# Designing a minibinder against an Exiguobacterium acetyltransferase

The target is a GNAT family N-acetyltransferase from Exiguobacterium. The site comprises a strand near its N-terminus and the helical surface beside it, where an 82-residue minibinder docks its own sheet. All structures and binding effects here are computed rather than measured, and may be mistaken.

Target: MYKTAAILTFTTIDPVIDRATITAFRNDAHRCSYGEKFPFEEASYLKWIETRVDRFPAGFVLVKEDGQPIGQLELQIVLIDDVDFGFINLIYIVPAYRGNGYGHLLTDYAETFFKSNEVESYQLRVSPFNTRAIAFYEKSGFQKIKEVTQPHMLLCYIKTIGR

Starting binder: MSKLEKVMLKLINFIEEKGAKYDVNPDEEENSFLIHMMNDKGLVIADVRYKDGKLSAIIAPVEEIDETLKEFIELIEELVEQ

Backbone model:
Amino acid sequence: MYKTAAILTFTTIDPVIDRATITAFRNDAHRCSYGEKFPFEEASYLKWIETRVDRFPAGFVLVKEDGQPIGQLELQIVLIDDVDFGFINLIYIVPAYRGNGYGHLLTDYAETFFKSNEVESYQLRVSPFNTRAIAFYEKSGFQKIKEVTQPHMLLCYIKTIGR
Amino acid sequence: MSKLEKVMLKLINFIEEKGAKYDVNPDEEENSFLIHMMNDKGLVIADVRYKDGKLSAIIAPVEEIDETLKEFIELIEELVEQ
Repeated sequence: MYKTAAILTFTTIDPVIDRATITAFRNDAHRCSYGEKFPFEEASYLKWIETRVDRFPAGFVLVKEDGQPIGQLELQIVLIDDVDFGFINLIYIVPAYRGNGYGHLLTDYAETFFKSNEVESYQLRVSPFNTRAIAFYEKSGFQKIKEVTQPHMLLCYIKTIGR
Repeated sequence: MSKLEKVMLKLINFIEEKGAKYDVNPDEEENSFLIHMMNDKGLVIADVRYKDGKLSAIIAPVEEIDETLKEFIELIEELVEQ
């Protein structure tokens, strides 16, 4: 039996069970954005994610195909000046799976998460050196709104959720 | 009408016949569309594309899937295997 369709599942991260996977994915994403000049701080990351996964269990997920982790999302809602904003802290796909619709499906999952939580817009930050991700976000309807430095320059993109 | 457009319309018709909500977002450059079907029970998101003379799909059941949403998944699988 062969299939031309793949099934993806989104599984809430268990920071204990999934520790090796989430640190590997986050470290790979960190290296792609900052190179090796700014080391990935694993202990701080694990502490950070433990508090968020309880608040946003559908936003802190491993993306799996046939039970194998192939990506990760970190989606949270932040209150700024009495307005709830969505924030994508990570949208990650392992290199072998990039392209062929996975990116669009993950961003659609993220937008659905934010819409179901009554958020009207969401943001992400991307390294200016990540030209592939930038092209993807701009094609996907994100718009650049500002630049920040922490410690490197990052481009801030926003997308408004359509009705 | 293209083969991809025929699939898209069949999926939309199925969703409408079930009284469920949907969004569809075509991408002409990728020869693909994203579609999701949602009801009061759950959600399915799918990316359907036509490339190199073949249809394919990536299907993401999100939340709990009832029988209607399972039928939607099965319909996608059937349509892309032709």

Each candidate is compared with the reference, the best design up to that point. Changes are always made in the binder, and the target's residues are marked as such.

## The binder's sheet

In strand 4, Ala60 rests on target Phe10, while Glu81 in helix 2 grazes the target's N-terminus. Could you tell me whether Ala60 to Trp with Glu81 to Asp improves predicted affinity?

Result: No, predicted affinity drops. Trp60 reaches target Leu8, Phe10, Asp108 and Tyr109, while Asp81 stays peripheral. However, binder His36 loses its hydrogen bond to target Asp108, and binder Val62 leaves target Tyr109. The large ring may be crowding its neighbours.

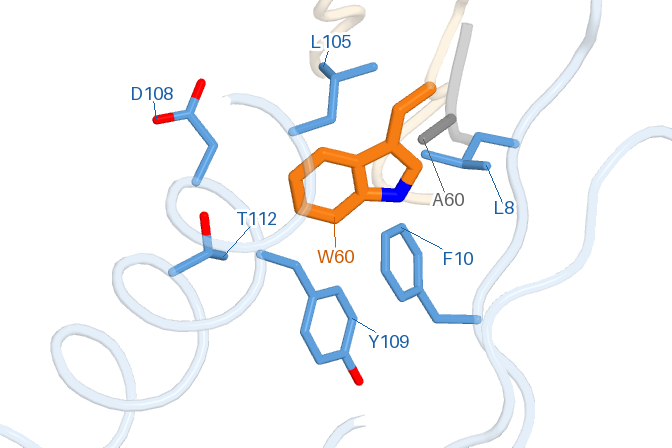
Ala60 to Trp near target Leu8, Phe10, Asp108 and Tyr109, with the old side chain gray, the new one orange and target residues blue. Dashes in these pictures mark polar contacts in a single prediction; the text follows the consensus of the predictions, so the two can differ.

Leu34 in strand 2 lies against target Asp108, and Glu77 in helix 2 brushes target Ala5 and Ile7. Does Leu34 to Trp with Glu77 to Lys hurt modelled binding?

Result: Yes, it hurts in the model, and the binder docks differently. Lys77 meets target Ile7, but Trp34 finds no lasting partner, perhaps being too bulky for this spot.

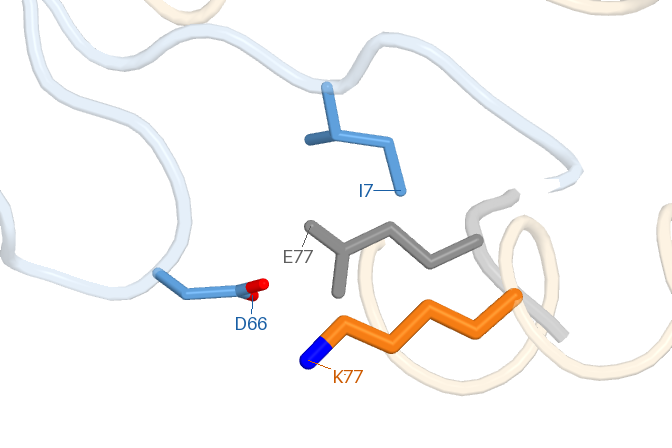
Glu77 to Lys with target Ile7 and Asp66, the old binder superimposed on the new pose.

Ala57 in strand 4 makes backbone hydrogen bonds with target Thr4 and Ala6, and Ala60 touches target Phe10. Say we engineer in Ala57 to Met and Ala60 to Val: gain, loss or no real change?

Result: A large predicted loss, with no reliable docking. Either larger side chain might obstruct the close approach that strand pairing needs.

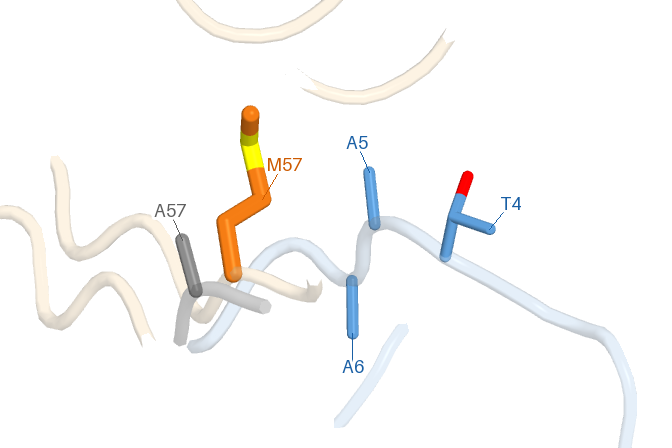
Ala57 to Met beside target Thr4, Ala5 and Ala6.

Leu34 contacts target Asp108, while Ile59 in strand 4 pairs with the backbone of target Ala6 and Leu8 and leans on target Ile7. Good or bad for binding: Leu34 to Glu with Ile59 to Phe?

Result: Very bad, by prediction, and the binder's placement becomes uncertain. Glutamate could repel target Asp108, and phenylalanine may fit poorly where a beta-branched residue supported the strand.

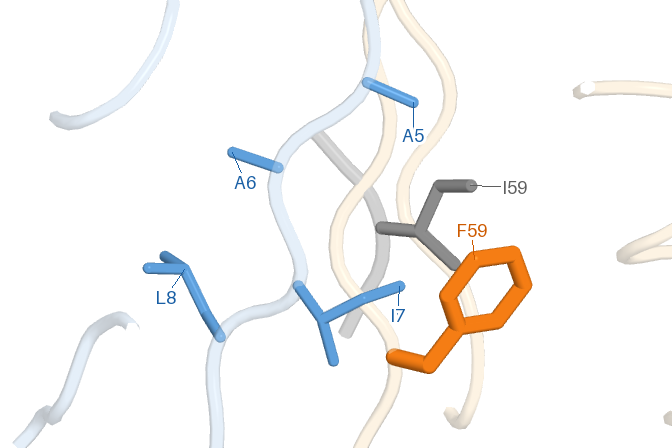
Ile59 to Phe near target Ala6, Ile7 and Leu8, the candidate superimposed on the earlier pose.

## The acidic edge and the helices

Asp23 in strand 1 has no regular partner, and the loop residue Glu29 forms a salt bridge with target Lys139. Would you say Asp23 to Thr with Glu29 to Asp improves affinity?

Result: No, predicted affinity is steady. Thr23 stays free, and the shorter Asp29 hardly reaches the lysine. Binder Asp27 and Glu30 also pair with that lysine, which may make this bridge dispensable.

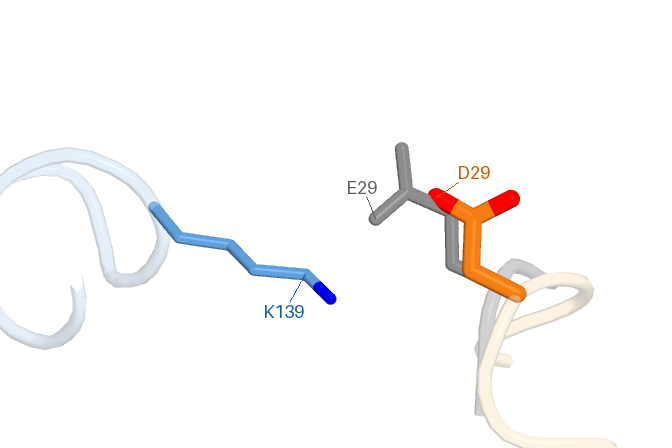
Glu29 to Asp near target Lys139.

Val80 in helix 2 sits against target Thr4 and hydrogen-bonds to it through the backbone. Does Val80 to Glu hurt binding?

Result: Yes, predicted binding suffers badly, and no convincing complex forms. This lone change suggests that the position needs a nonpolar side chain and tolerates an acid poorly.

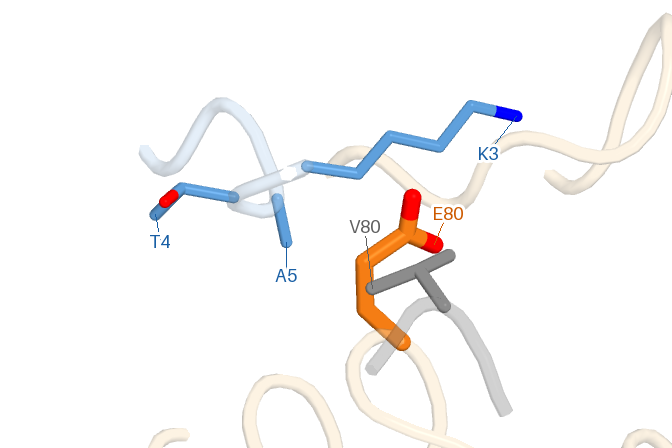
Val80 to Glu beside target Lys3, Thr4 and Ala5.

Say we lengthen the unengaged strand 1 residue by changing Asp23 to Glu. Gain, loss or no real change?

Result: No real change is predicted. Glu23 reaches target Lys115, but such a salt bridge probably gains little over each charge's interactions with water.

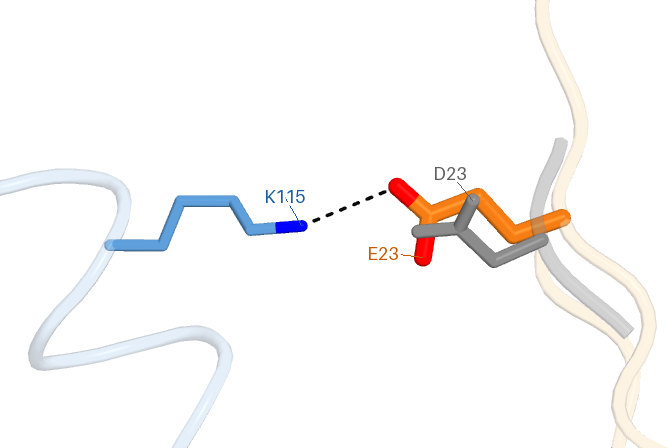
Asp23 to Glu with target Lys115.

In helix 2, Ile73 skims target Ile7 and Val80 meets target Thr4. Good or bad: Ile73 to Leu with Val80 to Leu?

Result: Bad for predicted binding. Leu73 makes no consistent contact, and Leu80 still touches target Thr4 but without the backbone hydrogen bond. Valine's compact shape may fit better, though both changes could contribute.

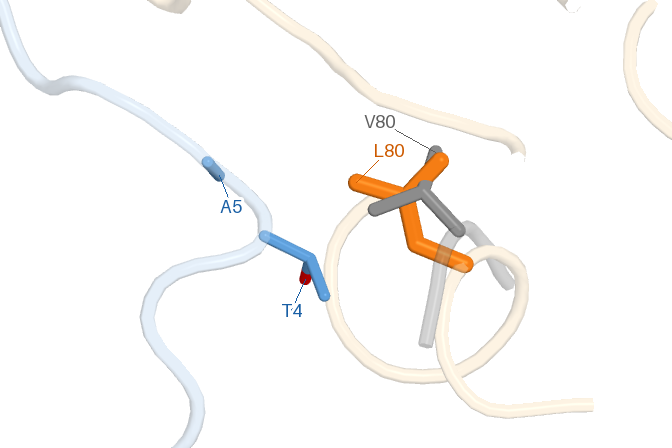
Val80 to Leu beside target Thr4 and Ala5.

Glu16 in helix 1 makes no steady target contact, and Glu77 only brushes target Ala5 and Ile7. Can you tell me whether Glu16 to Lys with Glu77 to Lys improves affinity?

Result: Yes, predicted affinity improves, and this candidate becomes the reference. Lys77 lies against target Ile7, presumably using its hydrocarbon stem, while Lys16 remains unengaged. Making the binder less negative could also matter. Lys77 appeared in the poorer Trp34 candidate too, which casts suspicion on that tryptophan.

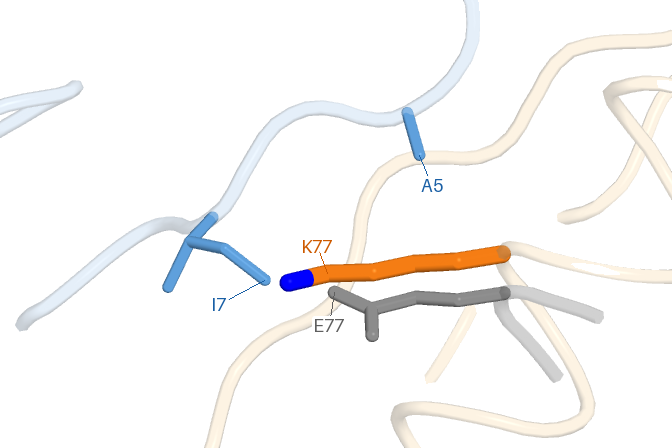
Glu77 to Lys beside target Ala5 and Ile7.

## The sheet face and its rim

Asp27 in strand 1 forms a salt bridge with target Lys139, and Ile59 pairs with the target strand. Does Asp27 to Asn with Ile59 to Phe hurt binding?

Result: Yes, severely in the prediction, leaving no dependable pose. Both Phe59 candidates fare this way, implicating the ring, although removing Asp27's charge may add to the damage.

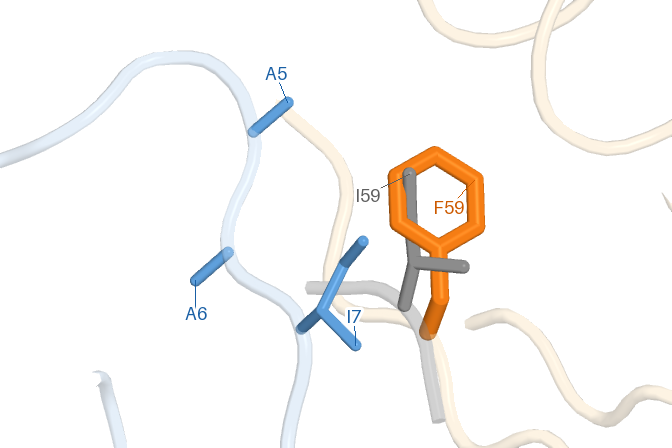
Ile59 to Phe near target Ala5, Ala6 and Ile7.

The loop residue Glu30 pairs with target Lys139, and Ala60 now touches target Phe10 and Leu105. Say we introduce Glu30 to Asn and Ala60 to Met: gain, loss or neither?

Result: A predicted loss. Asn30 gives up the salt bridge. Met60 adds target Leu8 and Tyr109, but binder Leu34 and His36 stop packing against target Asp108, and binder Ile58 leaves target Gly101. Every enlargement at position 60 accompanies a loss, suggesting limited room, though none is tested alone.

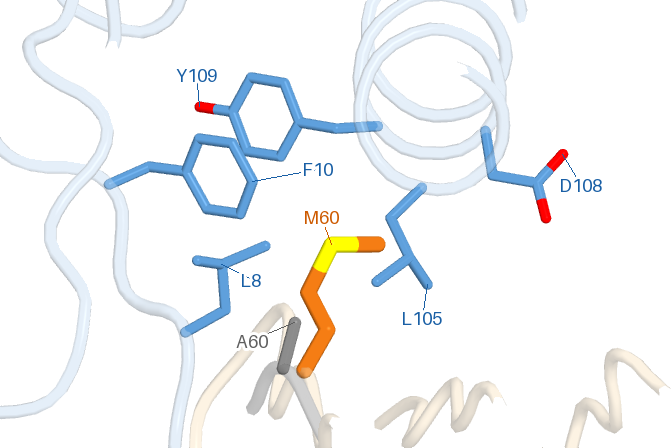
Ala60 to Met among target Leu8, Phe10, Leu105 and Tyr109.

Asp47 in strand 3 lightly touches target Gly101, His104 and Leu105, while Lys77 rests on target Ile7. Good or bad: Asp47 to Tyr with Lys77 to Glu?

Result: Neither, by prediction, so the reference stands. Tyr47 covers those three residues and binder Glu30 gains a hydrogen bond to target His104, but Glu77 retreats from target Ile7. The effects may cancel, or both may be small.

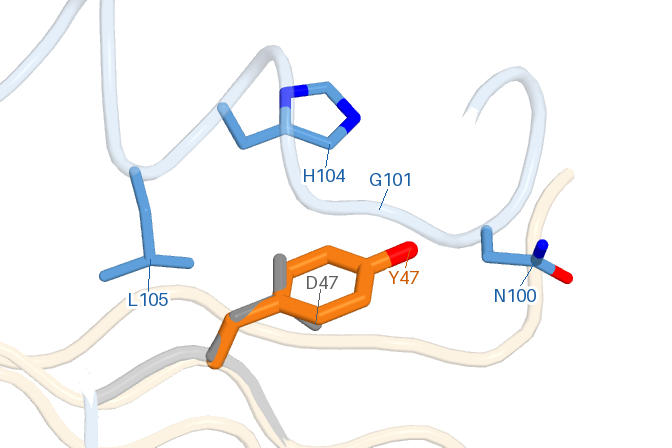
Asp47 to Tyr against target Gly101, His104 and Leu105.

## Along strand 4

Ser56 in strand 4 grazes target Thr4, as Ile73 does target Ile7. Would you tell me whether Ser56 to Thr with Ile73 to Leu improves affinity?

Result: Yes, computed affinity rises, and both changes enter the reference. Each now packs against its partner, and binder Leu34 gains target His104 and Leu105, although Lys77 slips off target Ile7. Threonine's extra methyl and preference for strands plausibly help. Leu73 made no such contact alongside Leu80, so its contribution may depend on context.

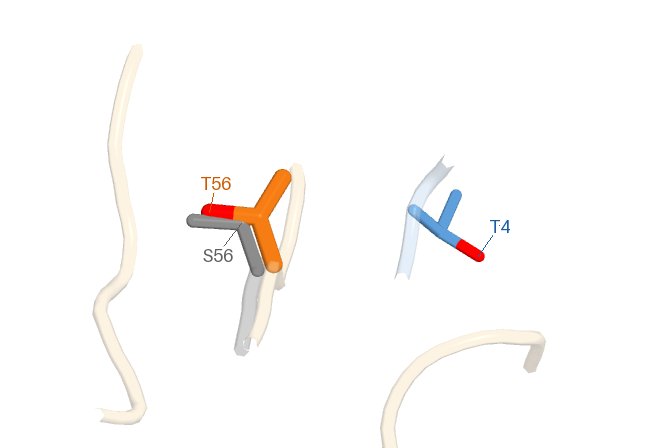
Ser56 to Thr beside target Thr4.

Pro61 in strand 4 rests against target Ile7. Does Pro61 to Lys hurt binding?

Result: No, it is predicted to help, and the reference takes it on. Lys61 forms backbone hydrogen bonds with target Leu8 and Phe10, and binder Met38 and Leu43 gain contacts with the target helix. Proline has no amide hydrogen to donate, so the benefit probably comes from extending the strand pairing more than from lysine's charge.

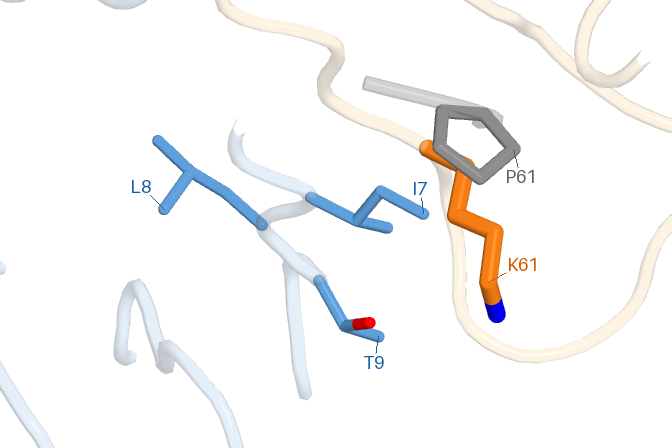
Pro61 to Lys alongside target Ile7, Leu8 and Thr9.

In strand 4, Ile58 nestles among target Leu8, Tyr102 and Leu105, while Val62 skims target Thr9, Phe10 and Tyr109. Say we make Ile58 to Ala and Val62 to Tyr: gain, loss or no real change?

Result: A loss in modelled binding. Tyr62 engages target Tyr109, but Ala58 keeps only target Tyr102, and binder Leu34 and Asp47 leave target Leu105. The aromatic contact apparently cannot make up for an underfilled hydrophobic patch.

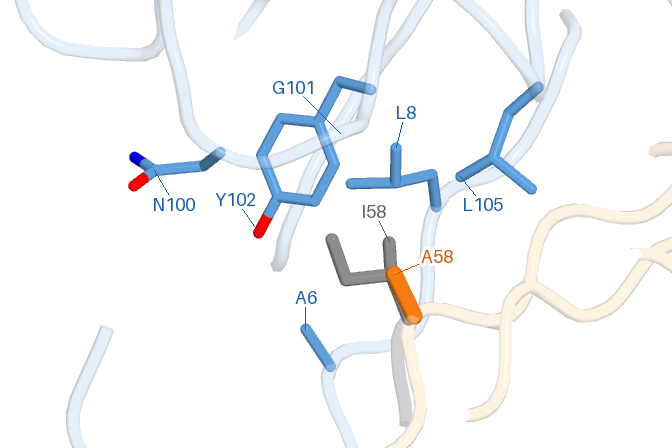
Ile58 to Ala among target Leu8, Tyr102 and Leu105.

Ile58 occupies that same patch, and the loop residue Glu63 lightly touches target Thr9, Phe10 and Thr11. Good or bad: Ile58 to Gln with Glu63 to Met?

Result: Very bad in the prediction, with no trustworthy docking. Burying a polar amide among nonpolar groups is the likelier cause, though Met63 cannot be excluded.

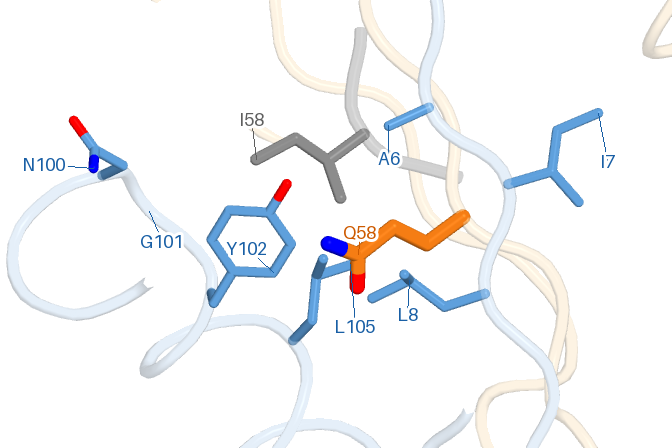
Ile58 to Gln near target Leu8, Tyr102 and Leu105, the candidate superimposed on the earlier pose.

## The whole interface

The best design carries Glu16 to Lys, Ser56 to Thr, Pro61 to Lys, Ile73 to Leu and Glu77 to Lys. It is predicted to bind far better than the starting design, with a confidently modelled interface.

Final binder: MSKLEKVMLKLINFIKEKGAKYDVNPDEEENSFLIHMMNDKGLVIADVRYKDGKLTAIIAKVEEIDETLKEFLELIKELVEQ

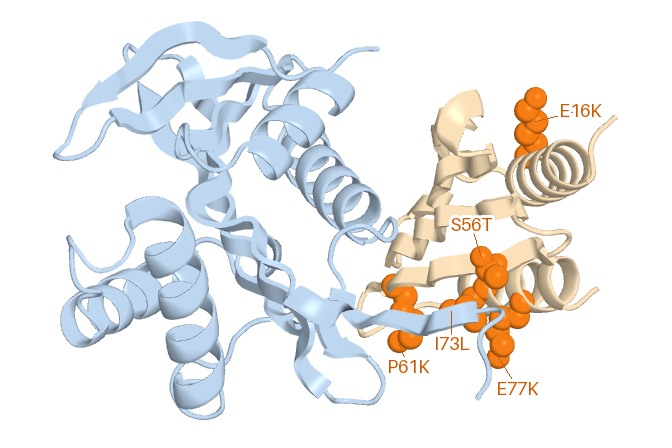
The final complex, with the target pale blue, the binder pale orange and side chains that differ from the start as orange spheres.

The predictions favor continuous backbone pairing of binder residues 57, 59 and 61 with target Thr4, Ala6, Leu8 and Phe10, uninterrupted by proline. Along this strand they favor threonine at 56, alanine at 57 and 60, and isoleucine at 58 and 59, with Ile58 filling the patch of target Leu8, Tyr102 and Leu105.

Against the target helix, the favored design keeps Leu34, Met38, Leu43 and Ile45 for packing and His36 for its hydrogen bond to target Asp108. Binder Val80 covers target Thr4, Lys77 lies on target Ile7, and Asp27 and Glu30 face target Lys139. Further salt bridges appear to add little.

The clearest predicted penalty is for an acid at binder position 80. With less certainty, because those changes come in pairs, the predictions also argue against tryptophan or glutamate at 34, phenylalanine at 59, added bulk at 57 or 60, and a small or polar side chain at 58.